Designing a nanobody against a Methylobacterium DUF6894 protein

A lysine sits on a loop of the target, a DUF6894 family protein from Methylobacterium, bringing a positive charge to an otherwise largely acidic and hydrophobic site. Helices and strands supply much of the surrounding surface.

Target sequence: MAQRFYVDLSDSENLIRDEEGVDADSLEEILEQAKIVIAEMLLSGKFDYSDGGWQLVIRSENGAVVATIPFVAET

Starting nanobody (VHH): QVQLQESGGGSVQAGGSLRLSCVASGSIGYILEMDWYRQAPGKQRELVAGITIPGRIDYGDFVKGRFTISRDNAKNTVYLQMDSLKPEDTAVYYCAAEIKKLFGSTEDYWGHGTQVTVSS

Backbone model:
Amino acid sequence: MAQRFYVDLSDSENLIRDEEGVDADSLEEILEQAKIVIAEMLLSGKFDYSDGGWQLVIRSENGAVVATIPFVAET
Amino acid sequence: QVQLQESGGGSVQAGGSLRLSCVASGSIGYILEMDWYRQAPGKQRELVAGITIPGRIDYGDFVKGRFTISRDNAKNTVYLQMDSLKPEDTAVYYCAAEIKKLFGSTEDYWGHGTQVTVSS
Repeated sequence: MAQRFYVDLSDSENLIRDEEGVDADSLEEILEQAKIVIAEMLLSGKFDYSDGGWQLVIRSENGAVVATIPFVAET
Repeated sequence: QVQLQESGGGSVQAGGSLRLSCVASGSIGYILEMDWYRQAPGKQRELVAGITIPGRIDYGDFVKGRFTISRDNAKNTVYLQMDSLKPEDTAVYYCAAEIKKLFGSTEDYWGHGTQVTVSS
């Protein structure tokens, strides 16, 4: 059964709240997809991750934060 | 499906001010950049201003400090404050957005436009 997750985009001064949400089969699936989205956003040239602090915040259906994934360059 | 709705256009005397708004609705995902473009009859569409999620701003050369773009991330809204308006600013002003969805590719969306008319 699919679960609903909400994936916010934030830094120290900004919160872009995901009010729609997305269905996924598991938290593992949403974590894997979040990494892909971060990479695509960095490649777009619109996102300056060098300022630091940007992250995706994954919330469960109840609104509780279940994971946080920072925008970081791979080493 | 994404919808962009412009508002705030209208008629004003030269030297006046207008504030345009553009609200994104629907399955909007992450709005990577929102832009204002304008097009006068017989001219090519030109960038007025753009703003990205981190707040990086770009203006068209003709703006010269007269216009200010801003963004309310909580409301998925971008604004264009237009001051010291001139008759040559008369055009249809379009909102555009570059949108990334969590599951999907990056796509561009356009509003229907709002008319701005500046009288001498």

Numbering is sequential along each chain. All structures and effects here come from computational prediction, and none is measured. Each candidate makes substitutions in the template, the best design so far, and is compared with it.

What does T52I do in the nanobody's CDR2? Prediction: affinity decreases. T52 rests against the target's loop lysine, K46, and with isoleucine the model cannot place the binder reliably. A larger, wholly nonpolar side chain may fit poorly here, though no contacts are available to confirm it.

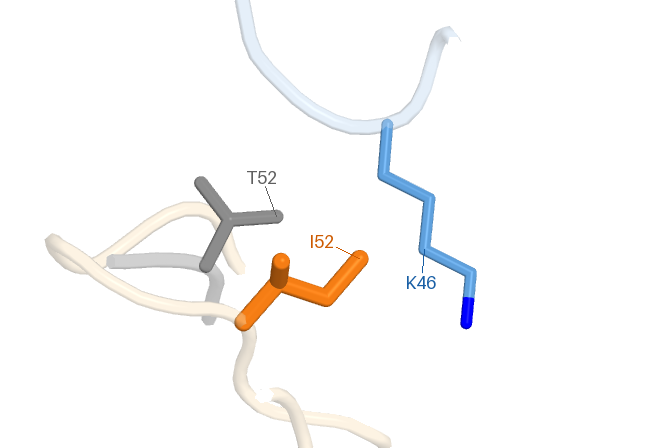
T52I near target K46, with the old side chain gray, the new one orange and target residues blue. These views use one predicted model apiece and draw its polar contacts as dashes; the text follows the consensus of the predictions, so the two can differ.

How does S27K/Y30D/F103Y fare? Prediction: it impairs binding. In CDR1, S27 hydrogen-bonds to target E20, while Y30 bonds to the backbone of target V7 and lies against L9, V37 and L56. In CDR3, F103 meets the target's V22, I30 and Q33. No dependable complex emerges. Putting aspartate among hydrophobic residues is a plausible cost, but the substitutions cannot be separated.

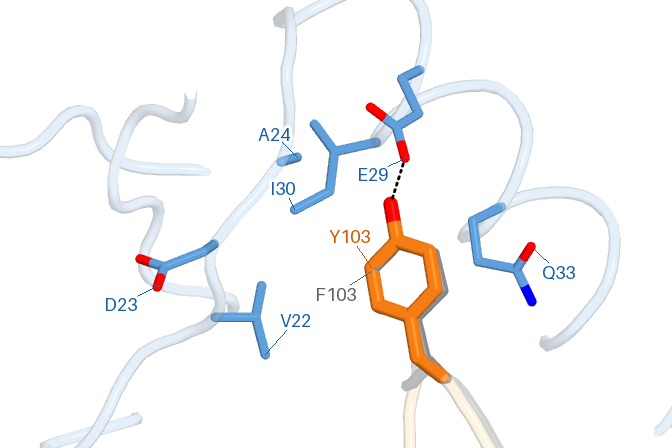
F103Y with target V22, E29, I30 and Q33.

What about S27Y/L102S/F103Y? Prediction: affinity falls, and the binding arrangement is uncertain. Besides altering the contacts of S27 and F103, this removes CDR3's L102, which nestles against the target's V22, Q33 and V37. Serine may be too small and polar to replace it, although its partners could also be responsible.

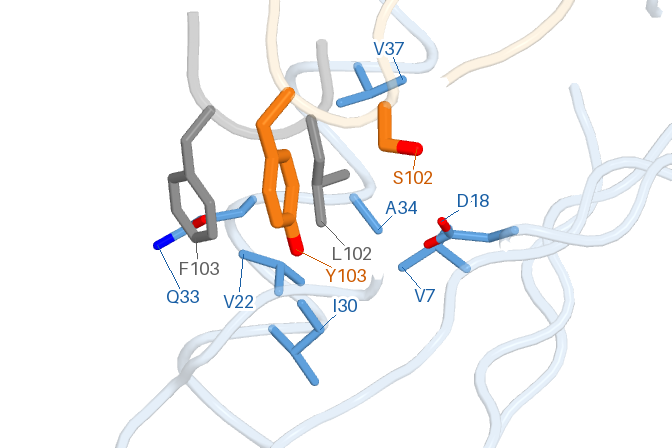
L102S/F103Y with target V22, I30, Q33 and V37.

What follows from T52S/K100H? Prediction: binding weakens. CDR3's K100 leans on target V37 and forms a salt bridge with E40. Histidine is shorter and mostly neutral, so it may lose that pairing, while serine trims the side chain next to target K46. Without a trustworthy structure, neither explanation can be checked.

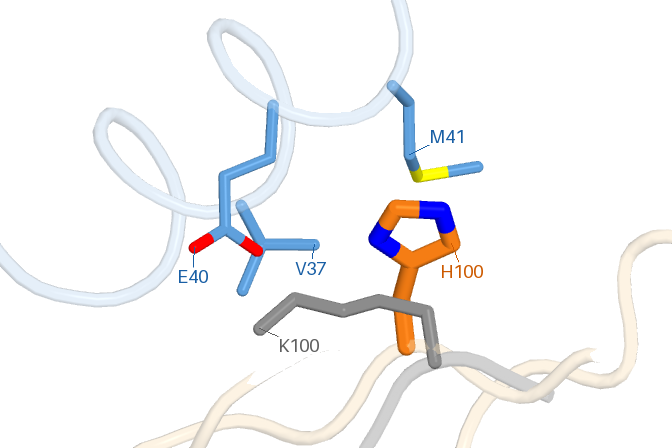
K100H with target V37, E40 and M41.

What happens with T52V/I53V in CDR2? Prediction: affinity drops, and the model settles on no clear placement. The binder's I53 lies against the target's L9, I16 and W54, a patch valine may fill less well. T52 also loses its hydroxyl, so either substitution could contribute.

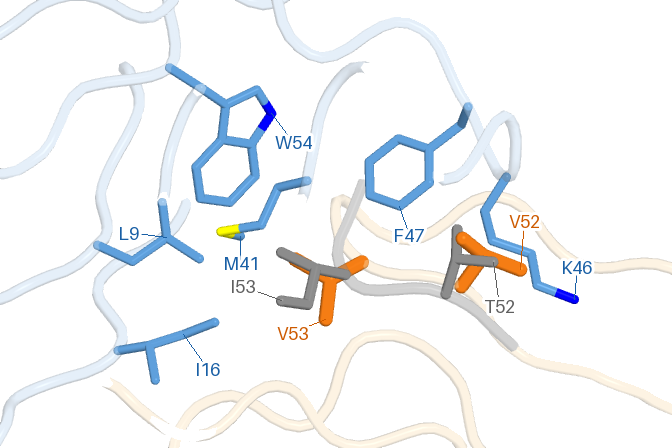
T52V/I53V with target L9, I16, K46 and W54.

How does CDR3 respond to K101I/F103Q/G104V? Prediction: binding is severely impaired. K101 only grazes target V37 and G104 has no lasting contact, but F103 covers the target's V22, I30 and Q33. Losing that ring could matter, as could restricting the loop by replacing glycine. The modelled complex is too uncertain to tell.

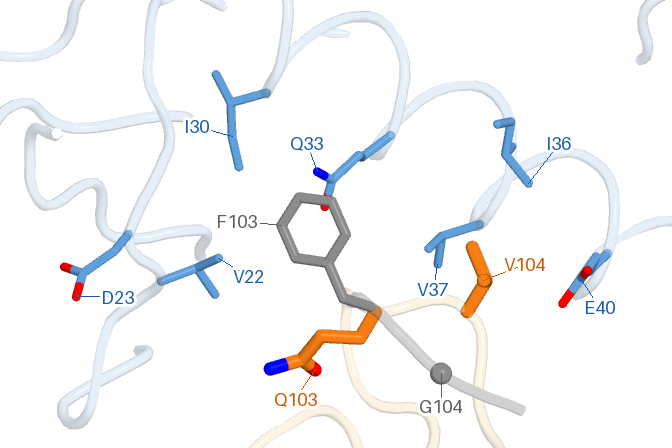
F103Q/G104V with target V22, I30, Q33 and V37.

What is the effect of E98D/K101R in CDR3? Prediction: affinity increases. D98 keeps the salt bridge to target K46, and R101, like the lysine before it, just brushes V37. Elsewhere, the binder's Y30 and K100 gain contact with target M41. Both substitutions preserve charge and may let the loops settle more snugly, but neither can be credited alone. This candidate becomes the template.

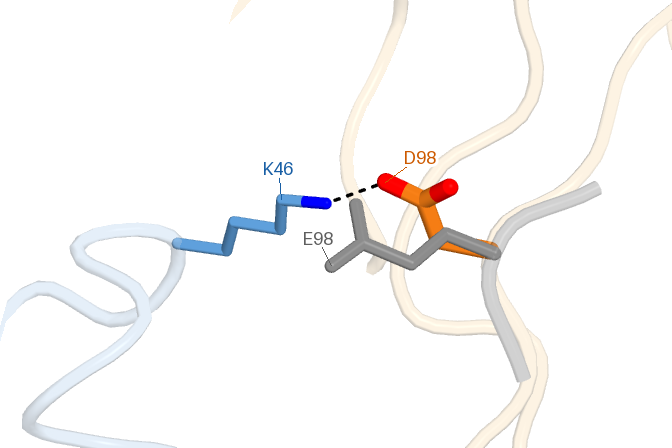
E98D with target K46.

What does Y30R do in CDR1? Prediction: affinity decreases sharply. Arginine retains the hydrogen bond to the target's V7 backbone and touches that residue, but loses tyrosine's contacts with L9 and M41. Contacts around target F47 also rearrange. The likely lesson, consistent with the earlier candidate containing Y30D, is that this hydrophobic patch suits a ring better than a charge.

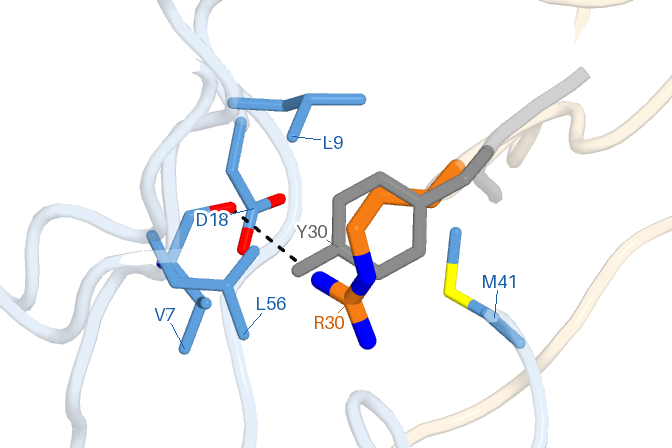
Y30R with target V7, L9, M41 and L56.

How does L102M fare in CDR3? Prediction: it improves binding. Methionine keeps leucine's contacts with the target's V22, Q33, A34 and V37, along with the backbone hydrogen bond to Q33, and also reaches V7 and I30. Its longer, flexible side chain probably fills the space between helix and strands more fully. M102 joins the template.

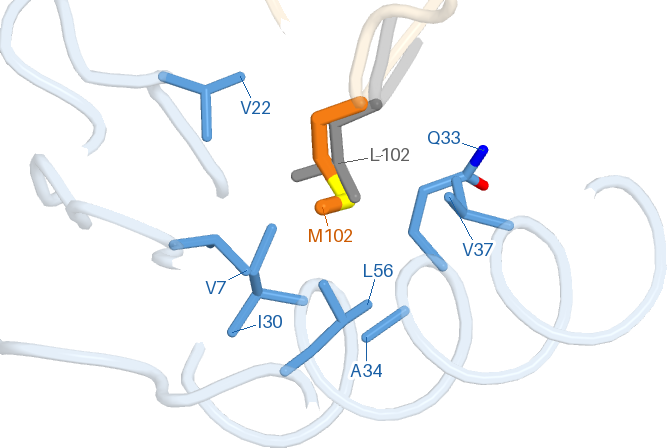
L102M with target V7, V22, I30, Q33, A34 and V37.

What happens with K100E in CDR3? Prediction: affinity goes down. Glutamate still lies against the target's V37, E40 and M41, but the salt bridge with E40 gives way to neighboring negative charges. A salt bridge between the binder's R56 and target D48 also disappears. Together with the K100H candidate, this suggests that the position wants a positive charge.

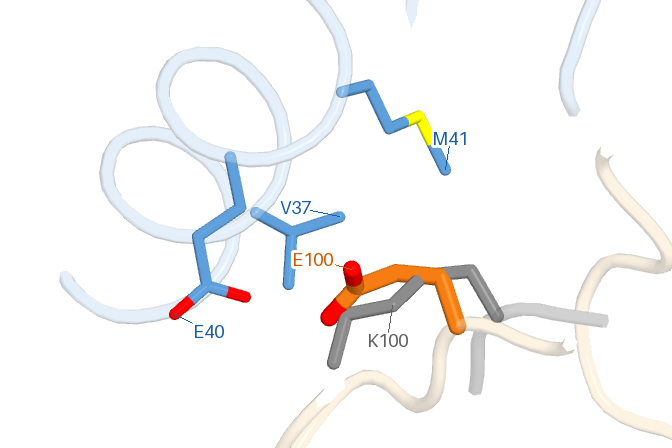
K100E with target V37, E40 and M41.

And R56I in CDR2? Prediction: binding is impaired. Arginine rests against target D48 and pairs with its charge, whereas isoleucine hardly reaches it. The binder's D98 also loses some contact with target K46. A short hydrophobic side chain appears to be a poor match for this acidic stretch of loop.

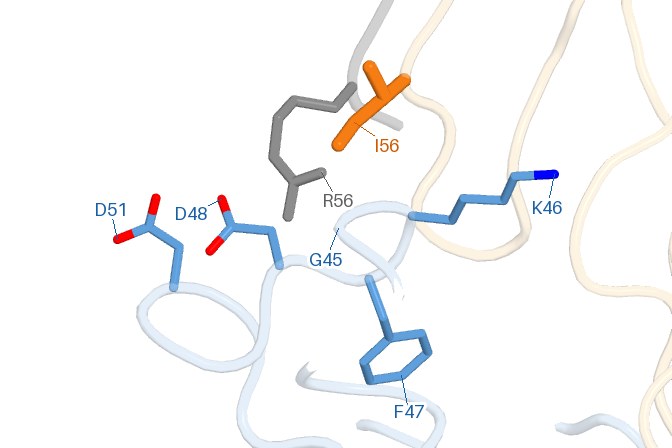
R56I with target K46, D48 and D51.

What does T52L/R56F bring to CDR2? Prediction: a large loss of affinity. The binder shifts position, with L52 meeting target F47 instead of K46, and F56 skimming F47 with no salt bridge to D48. The binder's Y30 loses target M41, and its P54 loses F47. Added bulk at position 52 may compound the missing charge, though the two are not tested separately.

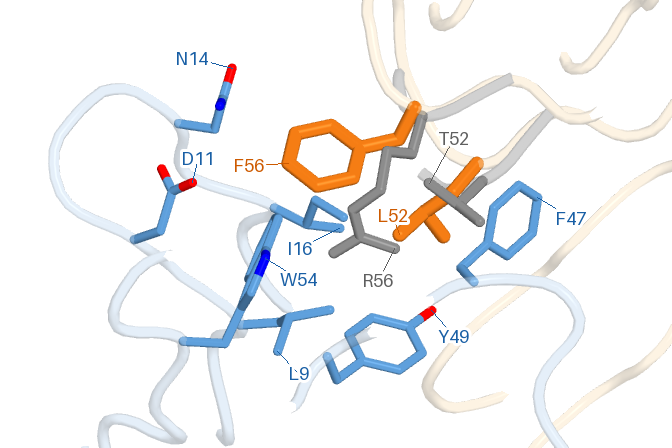
T52L/R56F with target F47, Y49 and W54, the old binder laid onto the new pose.

How does Y30F/R56F compare? Prediction: affinity decreases. F30 contacts the target's V7, L9 and L56 but loses M41, and without a hydroxyl it no longer bonds to the V7 backbone. F56 makes no consistent contact. Each substitution removes a polar interaction, so the result cannot establish the hydroxyl's worth alone.

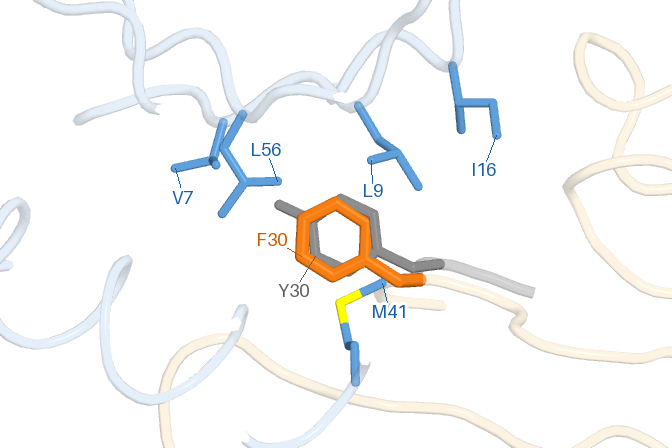
Y30F with target V7, L9, M41 and L56.

What comes of F103Y/S105P/T106I in CDR3? Prediction: affinity rises. Y103 stays against the target's V22 and Q33, gives up I30 and adds a hydrogen bond to E29. P105, like the serine it replaces, stays clear of the target, while I106 newly grazes E40 and S44. The added bond may help, and proline may stiffen the loop. Credit remains shared, since F103Y also appeared in earlier, weaker candidates with different partners. All three substitutions enter the template.

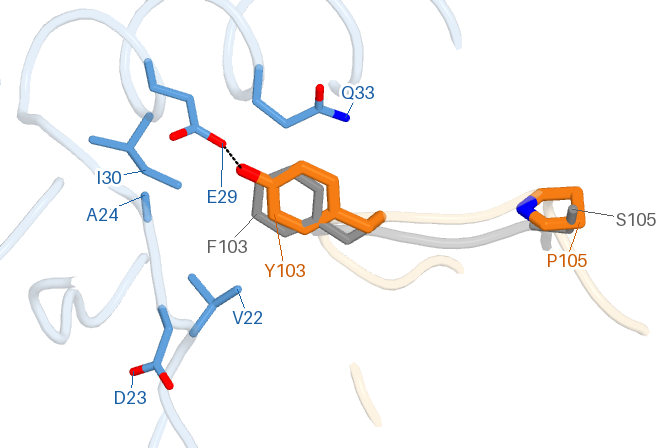
F103Y/S105P with target V22, E29, I30 and Q33.

What is the result of L32Q/E33R/D98N? Prediction: it weakens binding. In CDR1, Q32 keeps leucine's contacts with target M41 and K46 and adds hydrogen bonds to S44 and Y49. However, the binder's E33 and D98 both form salt bridges with K46, and both bridges vanish: R33 makes only glancing contact, and N98 touches the lysine without a charge. That loss probably outweighs the new bonds.

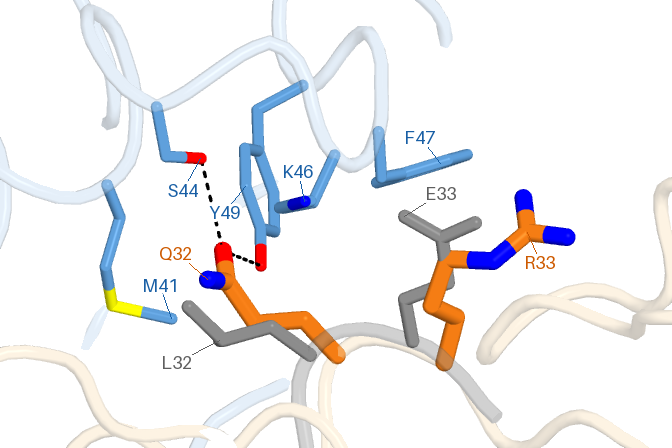
L32Q/E33R with target M41, S44, K46 and Y49.

What does I28V/I31L do in CDR1? Prediction: affinity is essentially unchanged. Neither position holds a steady contact with the target before or after, which may explain why these conservative substitutions matter little. The template stays as it is.

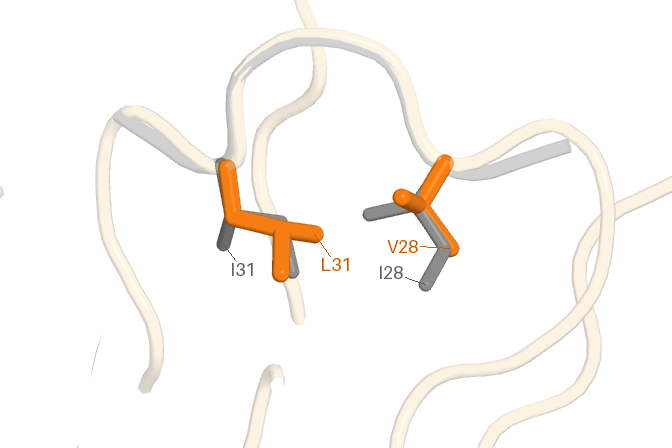
I28V/I31L, with no target residue close enough to be drawn.

The best design overall carries E98D/K101R/L102M/F103Y/S105P/T106I, all in CDR3. Its modelled interface is confident, and its predicted affinity is far higher than that of the starting nanobody.

Final sequence: QVQLQESGGGSVQAGGSLRLSCVASGSIGYILEMDWYRQAPGKQRELVAGITIPGRIDYGDFVKGRFTISRDNAKNTVYLQMDSLKPEDTAVYYCAADIKRMYGPIEDYWGHGTQVTVSS

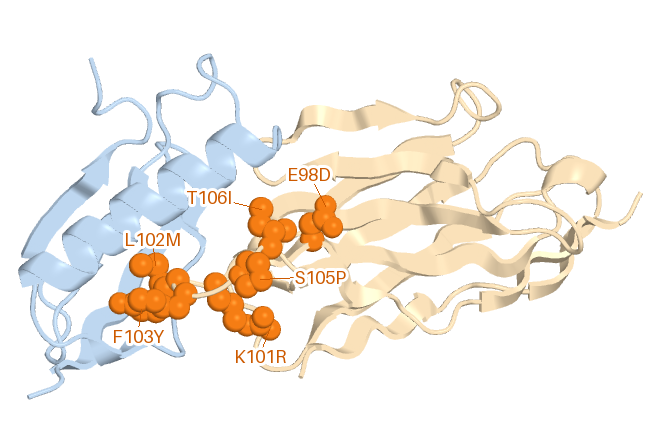
The final complex, with the target pale blue, the binder pale orange and side chains that differ from the start as orange spheres.

The predictions favor a binder that covers this target's hydrophobic surface and matches the charges around it. They favor tyrosine at binder position 30, bonding to the target's V7 backbone while covering L9 and M41, and methionine at 102, reaching between the target's helix and strands. With less direct evidence, they support tyrosine at 103 near target E29 and keeping the binder's I53 and P54 against target F47 and W54. For charge, they favor acidic residues at binder positions 33 and 98 around target K46, lysine at 100 opposite E40, and arginine at 56, which in the final model pairs with target D48 and D51.

The substitutions to avoid, by these predictions, are those that put a charge at binder position 30, strip the side chain of its bulk or hydrophobic character at 102 or 103, or remove the salt bridges, though several were tested only in combination. Threonine is also best kept at binder position 52, where every candidate with a replacement is predicted to bind less well.